# A nanobody against a DUF460 domain-containing protein

A phenylalanine on one of the target's helices marks this binding site, with valine and isoleucine side chains nearby and lysines and glutamates around them. The target is a DUF460 domain-containing protein from a Candidatus Woesearchaeota archaeon, possibly just one domain of it, and the binder is a 117-residue nanobody. All structures and changes in binding described here come from computation, not experiment.

Target sequence: MTGYRKQLIIGIDPGTTTAYAILSIDGQLITLKSSKQLKLDSIVRETHQEGIPLIVGTDRRKCPEMVSKFAAKTGATKAIPDYDLSGIEKNAVTKGFDAKNAHQKDALAAAFIAYKQYEALLKRIDKALIKEGKQELSEEVKSIVITKKISIKKAVNMIEESLPLVRSY

Starting nanobody: QVQLQESGGGLVQAGGSLRLSCKASGIILSDYLVTWYRQAPGKERELVALIFSERITNTVDSVKGRFTISRDNVQNTVYLEMNNLKPEDTAVYYCNAFRFGTGEEYWGQGTQVTVSS

Computed backbone of the complex, before any changes:
Amino acid sequence: MTGYRKQLIIGIDPGTTTAYAILSIDGQLITLKSSKQLKLDSIVRETHQEGIPLIVGTDRRKCPEMVSKFAAKTGATKAIPDYDLSGIEKNAVTKGFDAKNAHQKDALAAAFIAYKQYEALLKRIDKALIKEGKQELSEEVKSIVITKKISIKKAVNMIEESLPLVRSY
Amino acid sequence: QVQLQESGGGLVQAGGSLRLSCKASGIILSDYLVTWYRQAPGKERELVALIFSERITNTVDSVKGRFTISRDNVQNTVYLEMNNLKPEDTAVYYCNAFRFGTGEEYWGQGTQVTVSS
């Protein structure tokens, strides 16, 4: 069995009741939970049980402190919308999912918007790696490109420079 | 001008299948949340299925396993595959496109689906 960890997209709605949503990098819902007085460390631990948090999102233009702390603690990149998501928008994108309350709905919407923000980049990375026969680098390239905000080519070069076998052309 | 055109409705026997299409002009559907709604006579319009991205889709419980939503970006078309149709599925089916941020919203005129017992 391989030791690969899933790369994750997290949505967090902090408050008296805090909710969080965990998606796979392919946009599939894994976890949707809420609790009163839910602590950051609990969210971090549960996230790490599922995989590696790559992106963390919010439904607010002004990033909540808990989301910033999650990013700092995990290395995840923050996905901040250009505006506060309205109730209408959040209801539309989450309708038909089994959200138990409004907080879970908000967290799920935050995760879906974060996924949508990065979907095109994730597809471009996969296409580029397939074209060069380097699909095995997919997870590491995605992590580096998203967290360091550098080009795909530069990320591949960084990875290959750290390997015993540097590819030659 | 923006237009959404539904097609593929009609009369079908219970247990049959139909594929609805929602073809757009004037917008790129992949930028929109696309939702199929249905409305039976005397009833409120209800959500049936939605597609936000190729991987973020959902269907309501009453049609889960029978209906599948998908998108063809080349054709700028969203489909609703309806299998194992029941008389309860009889309704006018509407396509809706909604754009986050701007609030732009477009509706098709609807296509009738009638399932006979």

Numbering runs sequentially along each chain, without an antibody scheme. Each variant is made from, and compared with, the best design so far, called the reference.

## CDR1 and the CDR2 turn

S30->A removes a hydroxyl from a CDR1 residue whose backbone hydrogen-bonds to target K116. The variant is a poorer predicted binder and is dropped. It has no reliable pose, and since alanine has the same backbone groups, the old contact does not explain the result.

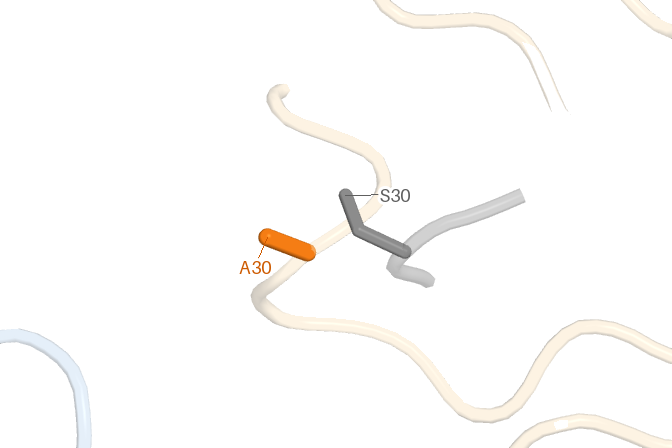
S30->A, with no target residue near enough to draw; close-ups show the old side chain in gray, the new one in orange and target residues in blue. Each close-up shows one of several predicted models, with close polar atoms joined by dashes; the description keeps to bonds found in a majority of the models.

R55->G strips the side chain from a CDR2 residue that rests against D26 in a target loop. This is predicted to diminish binding, so arginine stays in the reference. The placement of the nanobody becomes uncertain. Glycine offers no side-chain contact and may make the turn too flexible.

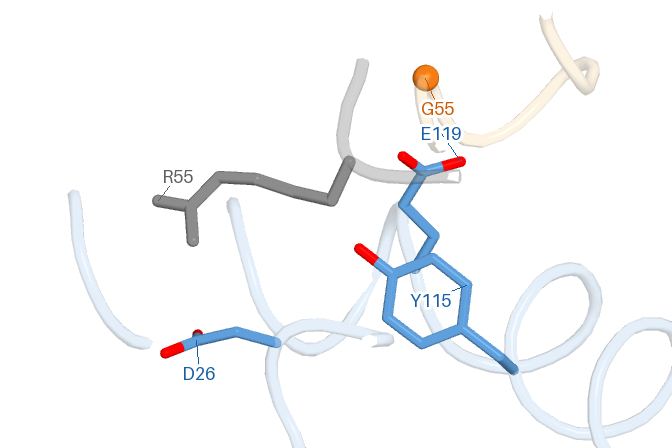
R55->G, laid onto the earlier pose, with target D26, Y115 and E119.

R55->S replaces the same arginine beside target D26 with a small polar residue. Predicted affinity rises, and the variant becomes the reference. Serine hydrogen-bonds to the backbone of target D26 and to target Y115, suggesting that a short side chain able to engage both suits this spot better than a long, charged one.

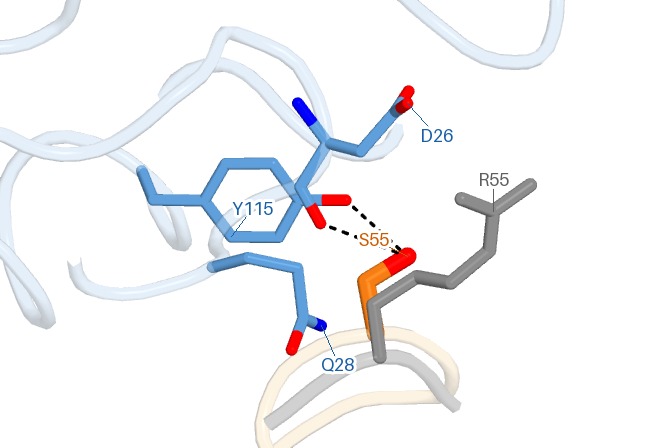
R55->S with target D26, Q28 and Y115.

## CDR3 and the helix carrying target E89

G103->L adds a side chain at a CDR3 position with no steady target contact. It is predicted to boost binding greatly and is carried forward. Leucine lies against target E89, and framework Y37 gains a hydrogen bond to target K95. Covering the nonpolar stem of the glutamate probably helps, and replacing glycine may also steady the loop.

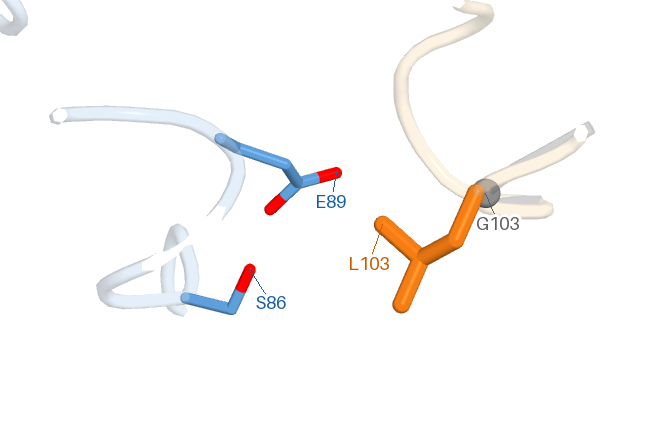
G103->L with target S86 and E89.

L33->E/F98->P changes two residues facing this helix: L33 in CDR1 touches target A92 and V93, and F98 in CDR3 touches I88, E89 and A92. The variant is expected to be a much weaker binder and is set aside. No dependable pose emerges. A charge against nonpolar residues could be costly, as could a proline in place of the ring, but the effects cannot be separated.

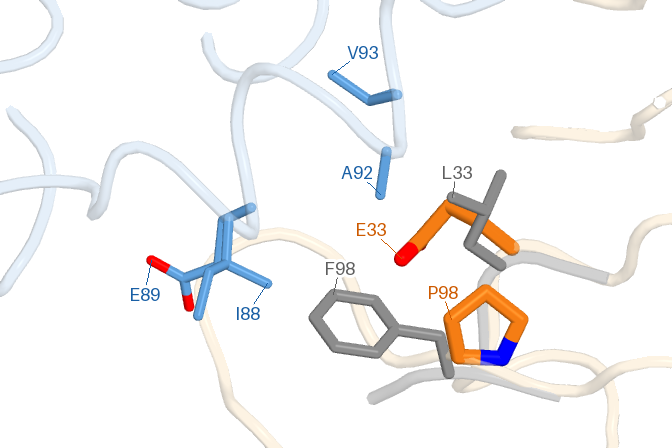
L33->E/F98->P, laid onto the earlier pose, with target I88, E89, A92 and V93.

## CDR2 against the helix carrying target F112

S55->V/R99->E pairs a CDR2 mutation with a charge reversal in CDR3. In the current reference, S55 touches and hydrogen-bonds to target Y115 and has a backbone hydrogen bond to target Q28, while R99 has no steady partner. The pair is predicted to be advantageous, and both mutations enter the reference.

V55 nestles against target D26, G27 and Y115, and E99 stays out of contact. Binder S53 trades a hydrogen bond to target E119 for contact with Y115, and binder E54 now sits near the like charge of E119. Valine may fit this spot snugly, as another compact side chain, but neither mutation can be credited alone.

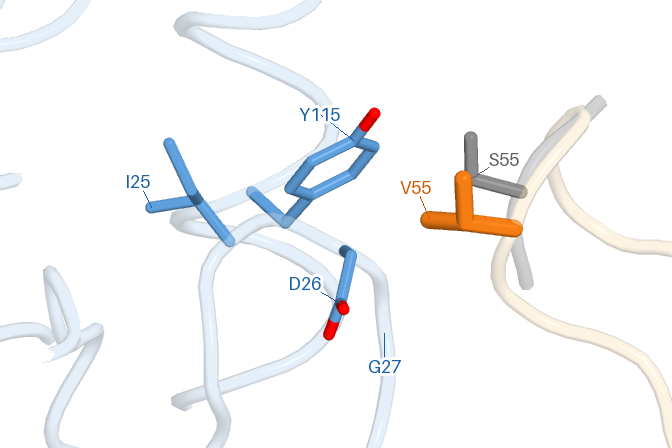
S55->V with target I25, D26, G27 and Y115.

F52->L removes a CDR2 ring that sits among target V93, F112, I113 and K116, at a position whose backbone also hydrogen-bonds to K116. Predicted affinity falls, and the reference is unchanged. Leucine keeps these contacts except the one with I113, so it probably fills the patch less completely. Binder E54 is also no longer close to target E119.

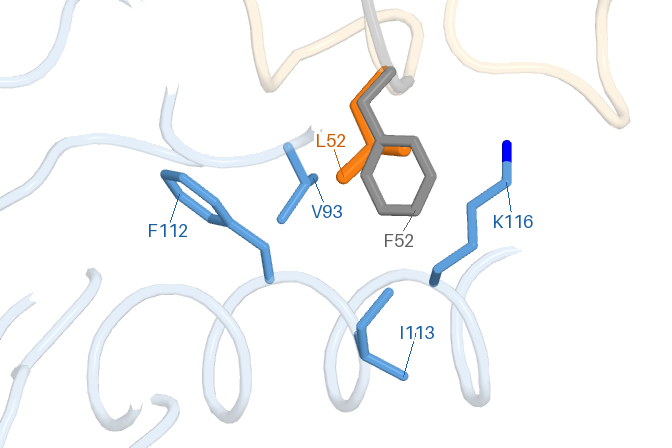
F52->L with target V93, F112, I113 and K116.

## The nonpolar patch between CDR2 and CDR3

F98->Y adds a hydroxyl to the CDR3 ring lying on target I88, E89 and A92. The mutation is predicted to be severely damaging and is not kept. Tyrosine touches the same residues, and binder E54 again loses its proximity to target E119, neither of which explains so large a drop. One possibility is that the hydroxyl is shielded from water without finding a partner.

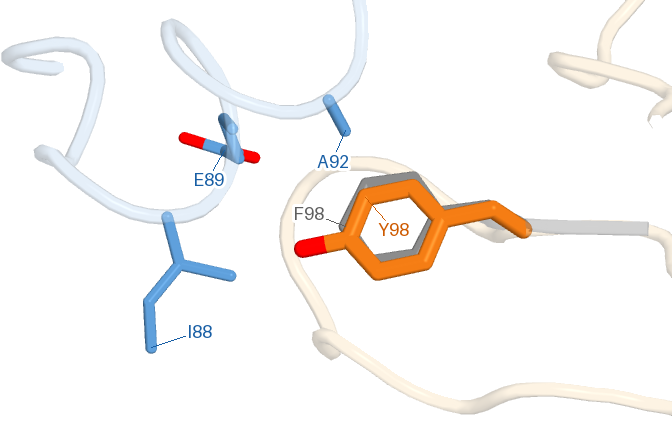
F98->Y with target I88, E89 and A92.

L33->W/F52->Y enlarges both the leucine on target A92 and V93 and the phenylalanine on V93, F112, I113 and K116. The result is a far poorer predicted binder, which is discarded. Its pose is uncertain. Both positions meet V93, so crowding is plausible, though either mutation might be responsible.

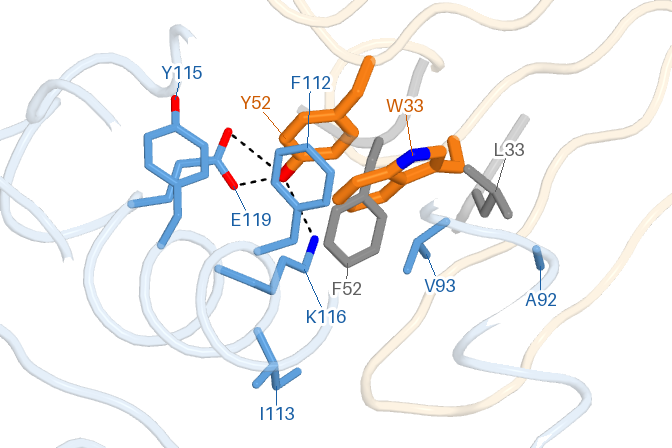
L33->W/F52->Y with target A92, V93, F112, I113, Y115, K116 and E119.

F52->Q puts a polar amide in place of the ring on target V93, F112, I113 and K116. Predicted affinity falls sharply, and phenylalanine is retained. Unlike the leucine variant, this one cannot be placed with confidence. Together they suggest that the patch needs nonpolar character as well as the reach of a ring.

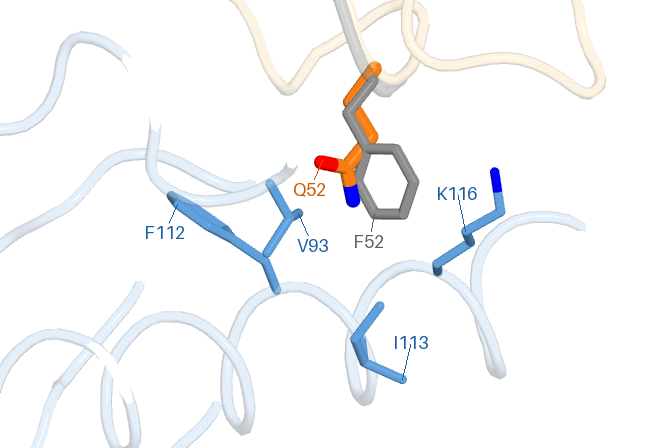
F52->Q with target V93, F112, I113 and K116.

## The CDR3 loop and its CDR2 neighbour

G101->L adds bulk where the CDR3 backbone hydrogen-bonds to target Y83 and E89. This is predicted to diminish binding greatly, so glycine stays. No trustworthy pose is found. The close backbone approach may leave no room for leucine, or may require a conformation that glycine adopts more easily.

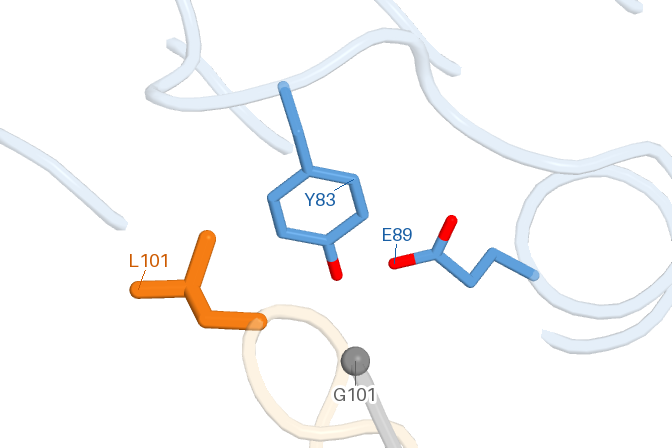
G101->L with target Y83 and E89.

F98->V shortens the side chain covering target I88, E89 and A92. The variant is expected to be a weaker binder and is not adopted. Valine makes no steady target contact, and the hydrogen bond from binder Y37 to target K95 disappears. It appears too short to reach the helix, although its predicted cost is smaller than that of tyrosine.

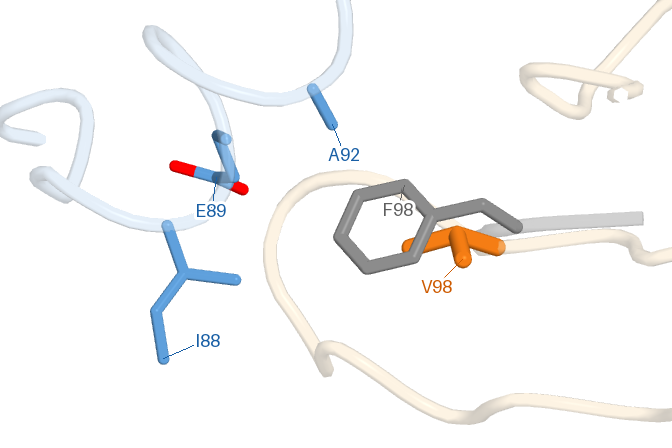
F98->V with target I88, E89 and A92.

F100->K introduces a positive charge in place of a CDR3 ring touching target E89, V93 and I113. It is predicted to be highly damaging, and the reference stands. Lysine still touches E89 and I113 but forms no salt bridge and loses V93, while binder G101 loses its backbone hydrogen bonds to target Y83 and E89. The ring probably both covers nonpolar surface and positions the loop.

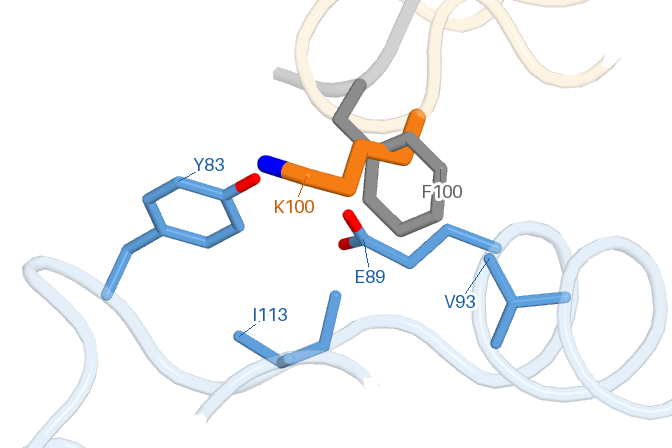
F100->K with target Y83, E89, V93 and I113.

F52->V/F98->K replaces the ring on target V93, F112, I113 and K116 together with the ring on I88, E89 and A92. This is a much poorer predicted binder, and neither mutation is kept. There is no credible pose to inspect. Lost nonpolar coverage is a likely cause, consistent with other changes at both positions, but the share of each is unknown.

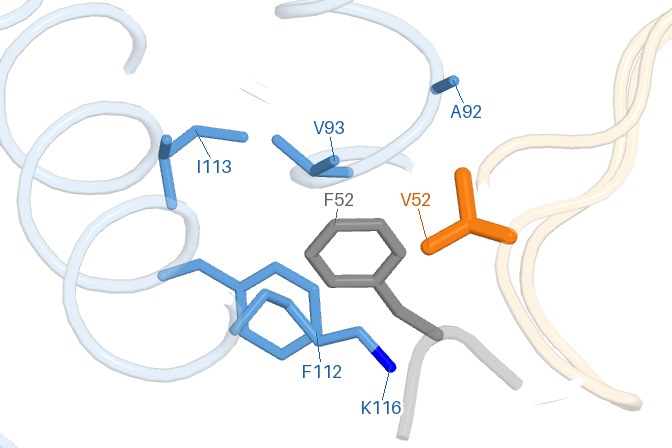
F52->V with target A92, V93, F112, I113 and K116.

F52->L/F100->K alters the two phenylalanines that share target V93 and I113. Predicted affinity falls steeply, and the variant is dropped. Each mutation alone gives a poorer predicted binder that still has a defined pose, whereas the pair cannot be placed reliably. The two rings may jointly anchor the nanobody on this patch.

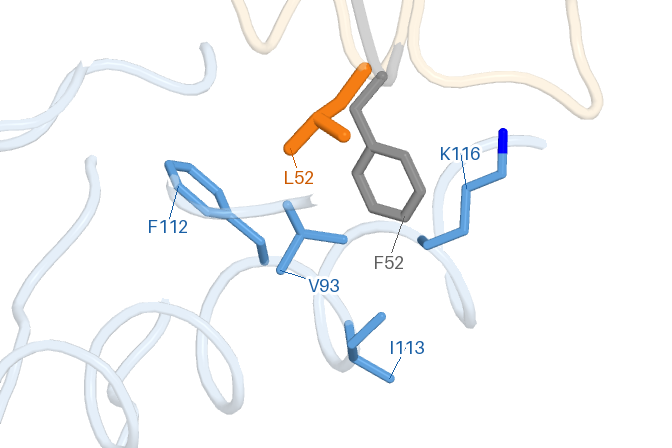
F52->L with target V93, F112, I113 and K116.

## The resulting interface

The best design overall carries R55->V/R99->E/G103->L relative to the start. It is expected to be a much stronger binder than the starting nanobody, and its interface is modelled with confidence.

Final nanobody: QVQLQESGGGLVQAGGSLRLSCKASGIILSDYLVTWYRQAPGKERELVALIFSEVITNTVDSVKGRFTISRDNVQNTVYLEMNNLKPEDTAVYYCNAFEFGTLEEYWGQGTQVTVSS

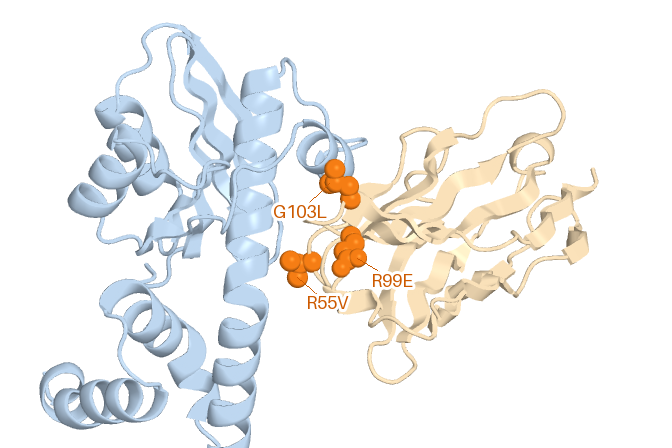
The whole final complex, with the target in pale blue, the binder in pale orange and side chains that differ from the start as orange spheres.

The predictions favor three phenylalanines at the heart of the binder's interface: F52 on target V93, F112, I113 and K116, F98 on I88, E89 and A92, and F100 on E89, V93 and I113. Around them, they favor leucine at binder position 103 against target E89, glycine at 101 for backbone hydrogen bonding, and serine at 30. Position 55 does best with a compact side chain against target D26 and Y115, either serine or valine, the latter tried only alongside E99. Binder L33 stays on target A92 and V93, though it is never varied alone.

The changes the predictions advise against are smaller or more polar replacements for the three rings, including tyrosine at 98 and lysine at 100 despite the nearby glutamate, as well as bulk at 101 and glycine at 55.